Scientist: The target is the cyanobacterial CRISPR-associated endoribonuclease Cas6: MQPWANSCPYEQLYEIASETTNQISLNFATPVAFRQGKYDNALPNSESVFNSLLNRWHKYSGIEFSEIDFETIFPSYFNINTAIVADSRSKFIGCVGEISYRIFGKLDPIVIKQINTLADFALYSGIGRKTTMGMGMVRRI

The starting design is an 83-residue minibinder: MKKLSDEEKKKLDELAERFSKINEEALGKHPELAAEFNQKVFDLIQSNGEEDYSLGPPSGASKISVEEVEALVDQAEEKLKKA

Here is the predicted structure of the unmutated complex.
């Protein structure tokens, strides 16, 4: 147990994150979509998901992570469907269900730790475009 | 799935906006509360069962009542104020 780590929860997320786990599974409990120009993309590809998490991590955590080479992160399993995201003024199509990603390549363990931190951060921040109900509800499983 | 009245739709939009602001503030000031509030939403969704996402209609406030959403938002707001 770390006597000094009474610091903010973001530092705790980073401290406990794995340097070796190369498979990340996420559950999208409410529809998630990614804004791409003038349209919404419902497909949770690695760049969309992890870039969304990285941007929000930098916005709130006060901890700078390195840029991620999204070509090293691949969807390896998915059981997902489309679903409508609706509020009083608009409707969008988003993604729900489960998806797994695998990290490939010889990455610095620190980079692997950062990617795992972002996955654990998903419950805090959500993923994807902001709606009137906030970000899409996601957690690591 | 019953149709929501215009008043119920407006109320849900207002609650969603309040929750969004609560979440953003928690992420900045009390991140552990952001996780707690989102976990409670996950638990609420699980307790009301699955939605049909395949080809079905919108699911915004599908099986969750306006009263349950309001209670959750009120509790989150109060807890954030005390933090």

How does it sit?

Colleague: All structures and binding changes here are computed, and none is confirmed by measurement. The binder's first helix reaches target Ser88, Thr132, Arg56 and Tyr60. Its second runs from target Pro9 and Tyr10, past Leu123 and Tyr124, to Met137 and Arg139. A binder loop rests on target Ile84 and Val96.

Scientist: How would you characterise a candidate with P31G and N38D?

Colleague: Predicted binding is greatly impaired, with no reliable pose. In the parent sequence, Pro31 sits against target Pro9, Tyr10 and Tyr124, while Asn38 hydrogen-bonds to the backbone of target Leu123 and Tyr124. Glycine removes the ring, and aspartate cannot donate hydrogen bonds as asparagine does. Either could be responsible.

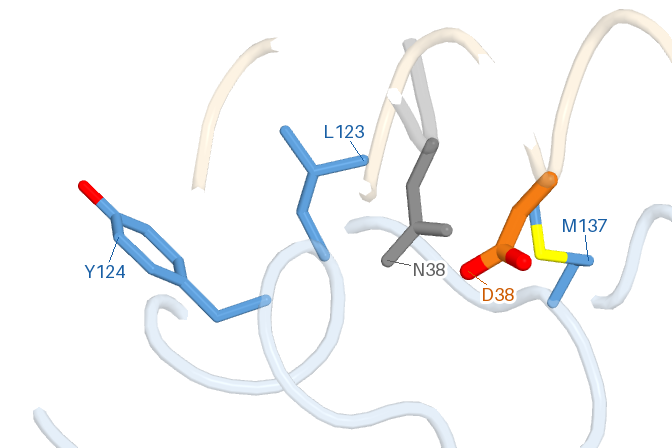
N38D overlaid on the parent pose near target Leu123, Tyr124 and Met137, with the old side chain gray, the new one orange and target residues blue. Throughout, dashed lines are the polar contacts of just the one model drawn; the text follows the consensus of the predictions, so the two can differ.

Scientist: Are A16Y, L27Y and E32W an upgrade over the parent sequence?

Colleague: No, they're a large predicted downgrade, leaving the placement uncertain. Binder Ala16 touches target Thr132, Leu27 nestles against target Tyr60, Tyr124 and Ser125, and Glu32 only grazes the surface. Three bulky aromatics may overcrowd this face.

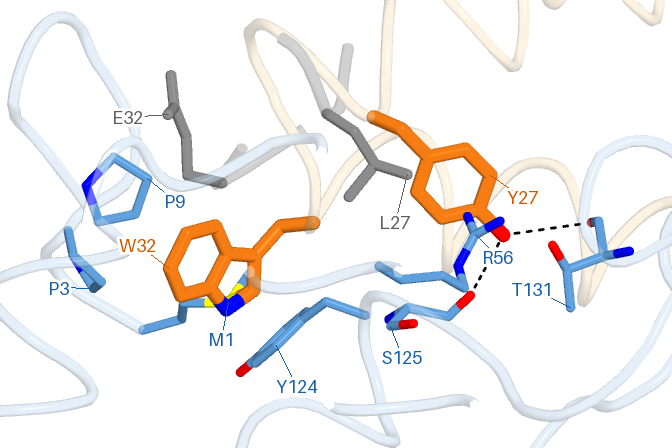
L27Y and E32W near target Pro9, Arg56 and Tyr124.

Scientist: Do A16S, A35D and V66K make the binder stickier?

Colleague: No, it's predicted to be far less sticky, with no dependable pose. Binder Ala35 lies against target Leu123 and Tyr124, a greasy spot that probably disfavors aspartate. But serine also changes the residue beside target Thr132, and lysine replaces a third-helix valine with no lasting target contact, so the cause isn't isolated.

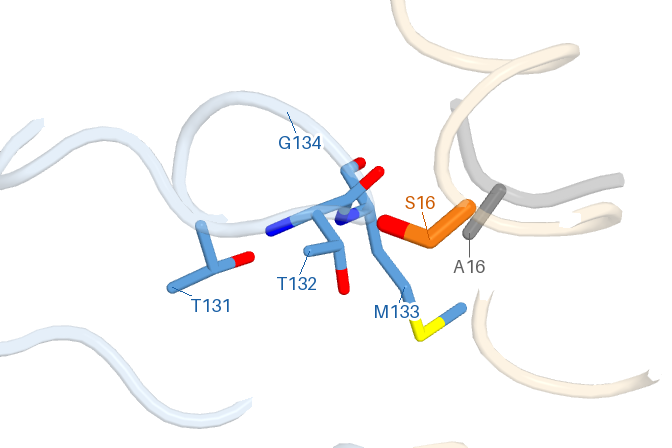
A16S overlaid on the parent pose near target Thr132 and Met133.

Scientist: Would E24S, P31A and E32K leave it binding any differently?

Colleague: Yes, much more weakly in the prediction, and its position is unresolved. Binder Glu24 forms a salt bridge with target Arg56 and a hydrogen bond with Tyr60, and serine is uncharged and probably too short for either. The candidate also loses the Pro31 ring and reverses a charge at the interface's edge.

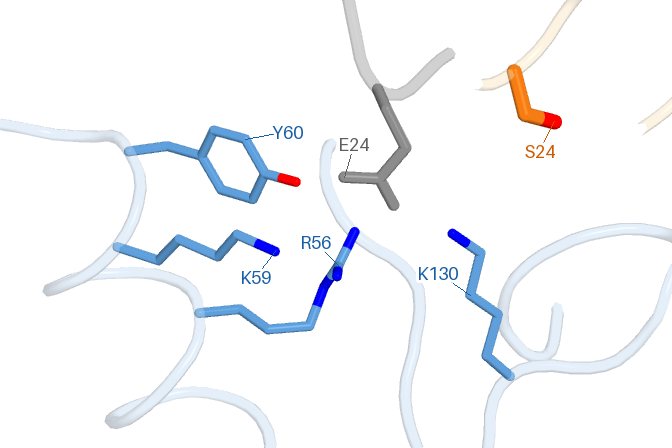
E24S overlaid on the parent pose near target Arg56, Lys59 and Tyr60.

Scientist: Would I regret ordering E24Y, F42H and P58E?

Colleague: Probably; predicted binding gets far worse, without a trustworthy pose. Tyrosine cannot keep binder Glu24's salt bridge. The other edits put polar groups where binder Phe42 meets target Ala29, Leu123 and Met137, and where binder Pro58 meets target Ile84. Any of these could hurt.

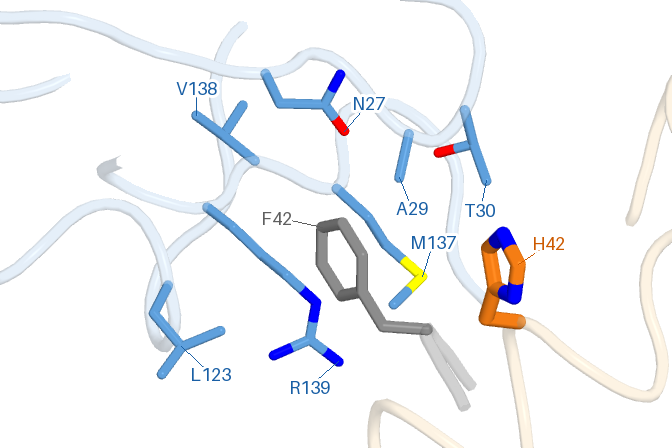
F42H near target Ala29, Leu123, Met137 and Arg139.

Scientist: Should A16G, A34L and Q46K be avoided?

Colleague: As a set, yes; predicted binding drops sharply and no clear pose emerges. Glycine removes the binder methyl beside target Thr132 and may loosen the first helix. Binder Ala34 only brushes target Leu123 and Tyr124, and Gln46 has no consistent partner, so the old contacts explain little.

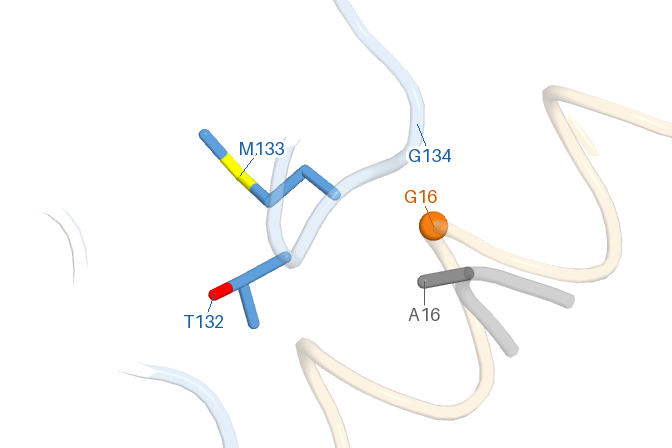
A16G near target Thr132, Met133 and Gly134.

Scientist: What's the outcome of S20R, L27F and F42Y?

Colleague: Severely impaired binding is predicted, with no settled placement. Binder Ser20 skims target Lys130, so arginine could bring like charges together. The other edits enlarge binder Leu27 and Phe42, both already closely surrounded by target residues, which may cause crowding.

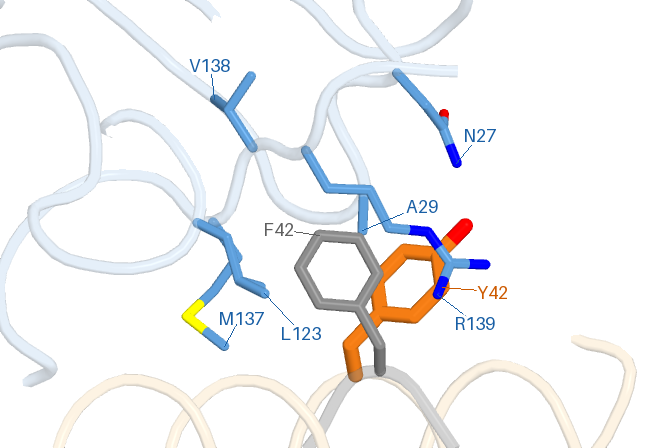
F42Y overlaid on the parent pose near target Ala29, Leu123 and Met137.

Scientist: Are F42I and E51R an upgrade?

Colleague: Yes, they're a predicted upgrade, and this candidate becomes the parent sequence. Binder Ile42 keeps target Ala29 and Met137 but gives up phenylalanine's contacts with Leu123, Val138 and Arg139. Meanwhile, binder Leu55 and Val73 now meet target Met133. Perhaps the smaller side chain lets the binder settle differently. Loop position 51 has no persistent target contact before or after, but its charge reversal could still contribute.

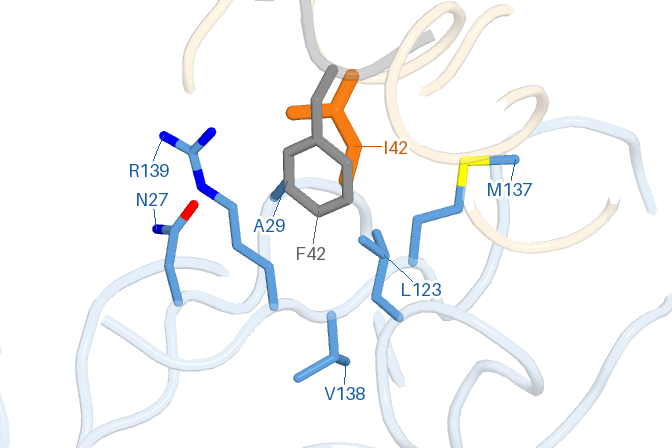
F42I near target Ala29, Leu123, Met137 and Arg139.

Scientist: Do P31F and A34Y make it stickier?

Colleague: No, far less sticky by prediction, and the pose is unreliable. Binder Pro31 fits compactly against target Pro9, Tyr10 and Tyr124, and Ala34 just reaches that same Tyr124. There may be no room for two aromatic rings.

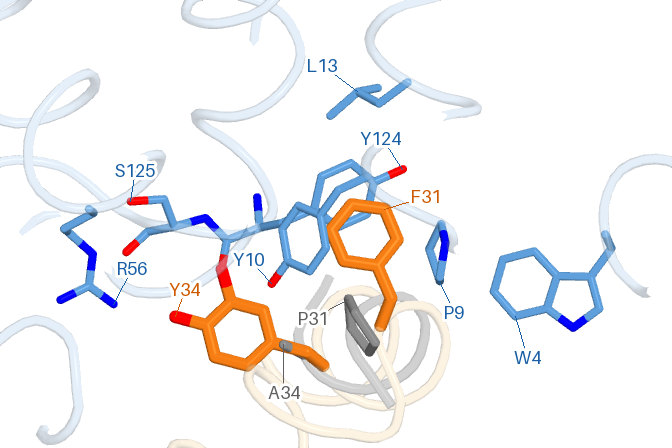
P31F and A34Y near target Pro9, Tyr10 and Tyr124.

Scientist: Would L27E and N38W change how it binds?

Colleague: Yes, it's expected to bind much more weakly, with no convincing placement. Glutamate puts a charge where binder Leu27 lies against target Tyr60 and Tyr124. Tryptophan replaces the small Asn38 amide that bonds to the target backbone. Both look like poor chemical matches.

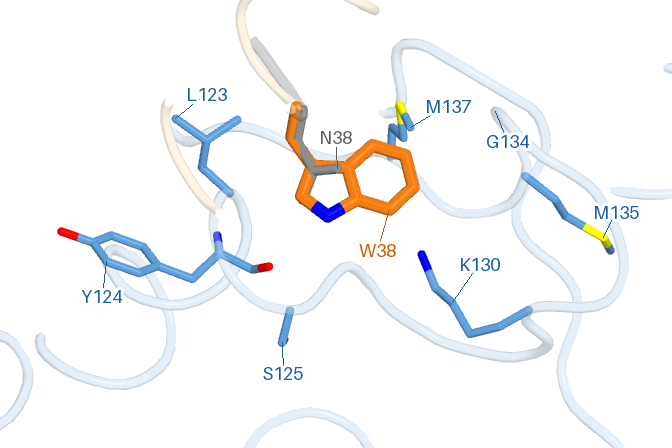
N38W overlaid on the parent pose near target Leu123, Tyr124 and Met137.

Scientist: Would I regret ordering P31I, A34I and A35R?

Colleague: Probably; modelled binding gets far worse, and the pose shifts. Binder Ile31 keeps proline's partners and adds target Phe121. Ile34 and Arg35 both lean on target Tyr124, though position 35 loses Leu123. Binder Asp43 gains a salt bridge to target Arg139, but Leu55 and Val73 leave target Met133. The added bulk may lever the binder out of a better arrangement.

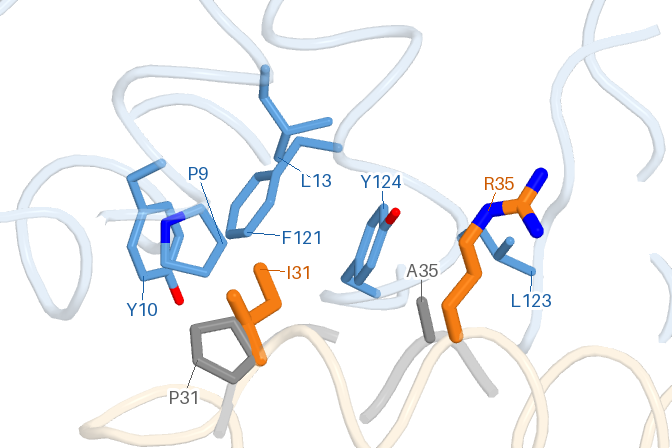
P31I and A35R near target Tyr10, Phe121, Leu123 and Tyr124.

Scientist: Should A16S, S54L and G56I be avoided?

Colleague: No, they boost predicted binding, and all three join the parent sequence. Binder Ala16 simply touches target Met133; serine keeps that contact and adds hydrogen bonds to Thr132 and the Met133 backbone. In the binder loop, Leu54 packs against target Val85, which serine only grazes, while Ile56, like glycine, hardly reaches target Ala86. Binder Val41 also gains target Met133. Both the hydrogen bonds and the packing plausibly help, and the earlier candidate with A16S may have suffered from its other edits.

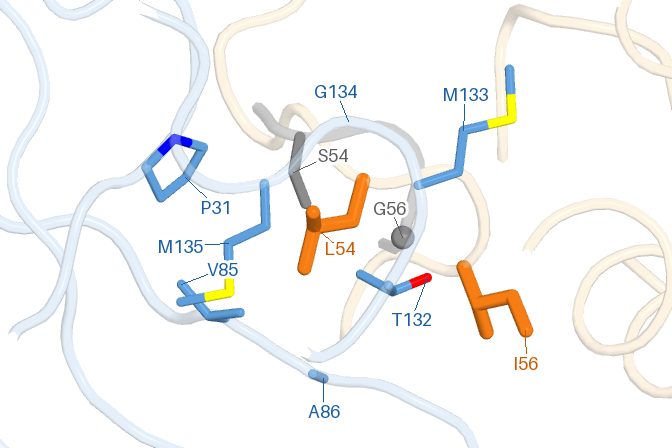
S54L and G56I near target Val85, Ala86 and Met133.

Scientist: How would you characterise N38F with K82T?

Colleague: Predicted binding is greatly impaired, with no credible pose. Phenylalanine cannot replace binder Asn38's hydrogen bonds to the backbone of target Leu123 and Tyr124. Binder Lys82, near the chain's end, has no regular target contact, making N38F the likelier cause.

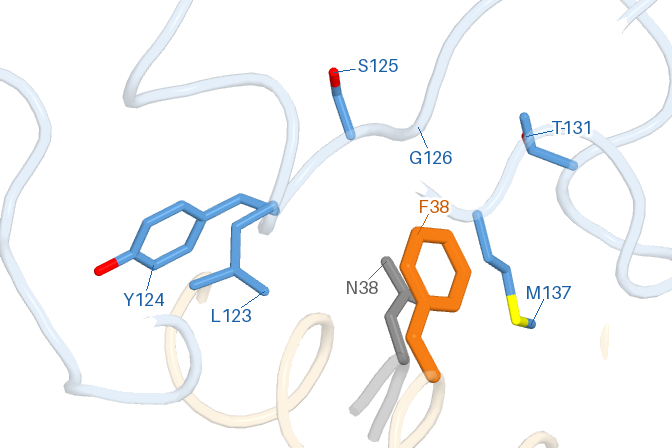
N38F near target Leu123, Tyr124 and Met137.

Scientist: Are F19L and P31A an upgrade?

Colleague: No, they're a steep predicted downgrade. Binder Ala31 keeps proline's three partners, but Leu19 loses phenylalanine's contact with target Met133. Binder Val41 also leaves that methionine, and Ser16 loses its hydrogen bond to target Thr132. That suggests a loosened hold on this target loop, though P31A may share the blame.

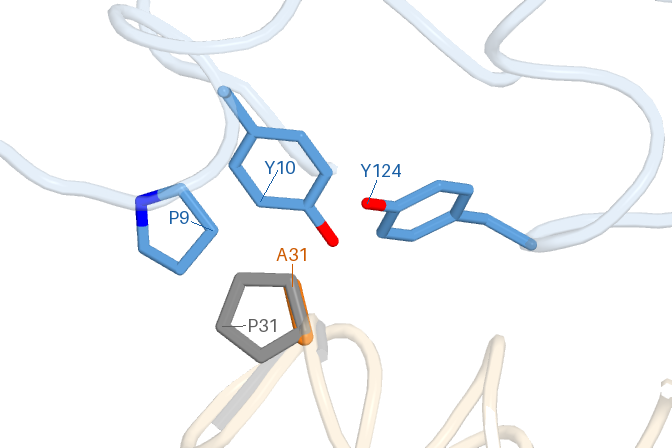
P31A near target Pro9, Tyr10 and Tyr124.

Scientist: Do S16A, I42F and R51E make it stickier?

Colleague: No, these reversions are predicted to make it far less sticky. Binder Phe42 regains target Leu123 and Arg139, and binder Gln39 hydrogen-bonds to that arginine. But Ala16 lacks serine's hydrogen bonds, and Glu51 loses arginine's faint contact with target Val96. This supports the three parent residues as a group, and suggests that extra contacts at position 42 can't make up the loss.

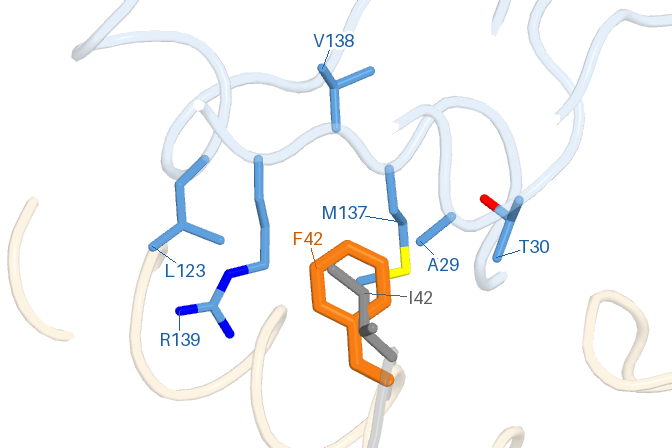
I42F near target Ala29, Leu123, Met137 and Arg139.

Scientist: Would N38Q, I45L and V69L leave it binding differently?

Colleague: Yes, more weakly in the prediction. Binder Gln38 touches target Leu123 and Met137 but loses asparagine's backbone hydrogen bonds, perhaps because it is too long. Position 45 stays marginal beside target Thr30. Binder Leu69 loses valine's contact with target Met133, Val41 and Leu55 lose theirs too, and Ser16 no longer bonds to target Thr132.

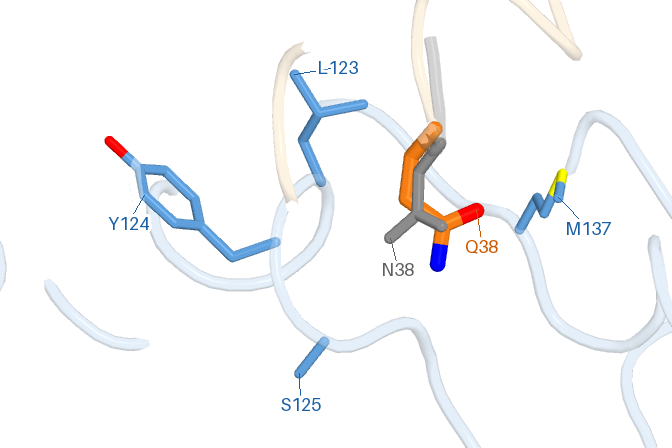
N38Q near target Leu123, Tyr124 and Met137.

Scientist: Would I regret ordering I45Y and V69L?

Colleague: Probably; predicted binding gets far worse. Binder Tyr45 still only skims target Thr30. Binder Leu69, Phe19 and Val41 all lose target Met133, and the Ser16 bond to target Thr132 goes, despite new contacts with target Leu123, Met137 and Arg139. Both candidates with V69L disturb this cluster, which makes leucine suspect, though both also alter position 45.

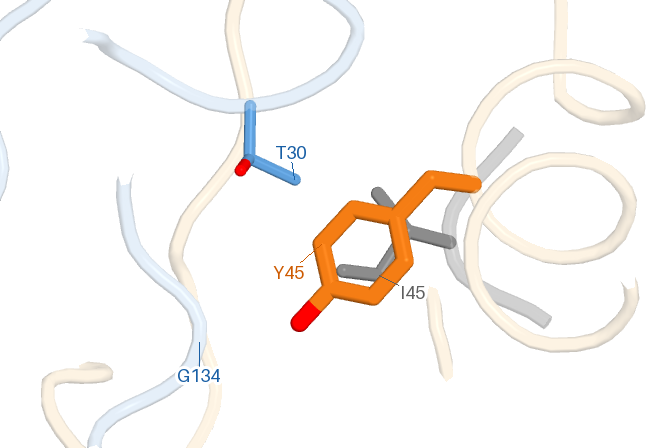
I45Y near target Thr30 and Gly134.

Scientist: Which design comes out best?

Colleague: The one carrying A16S, F42I, E51R, S54L and G56I. It is predicted to bind far better than the start, with a confidently modelled interface: MKKLSDEEKKKLDELSERFSKINEEALGKHPELAAEFNQKVIDLIQSNGERDYLLIPPSGASKISVEEVEALVDQAEEKLKKA

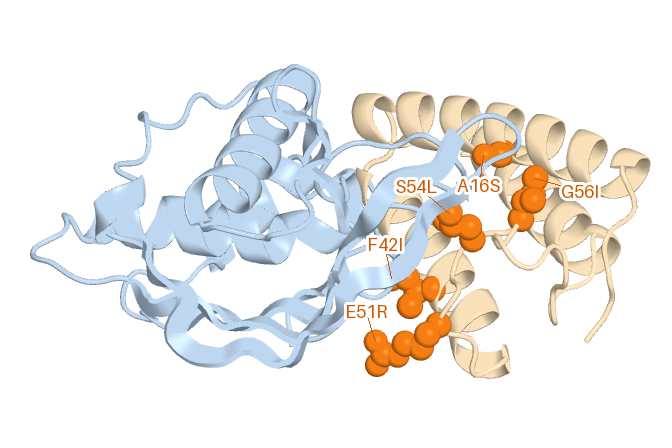
The final complex, with the target pale blue, the binder pale orange and side chains that differ from the start as orange spheres.

Scientist: So what does this target want from a binder?

Colleague: The predictions favor surrounding target Met133 with hydrophobic side chains, here binder Phe19, Val41, Leu55, Val69 and Val73, while a small hydroxyl at binder position 16 bonds to that target loop. They favor compact residues at binder positions 31 and 35 against target Tyr124, leucine at 27, and asparagine at 38 for the backbone of target Leu123 and Tyr124. Binder Ile42 suits target Ala29 and Met137, Leu54 suits target Val85, and Glu24 ends up paired with target Lys59 and Tyr60.

Because the edits come in groups, each preference is an inference. Still, the predictions argue against adding bulk or charge around target Tyr124, replacing binder Asn38, or gaining contacts elsewhere at the expense of the hold on target Met133.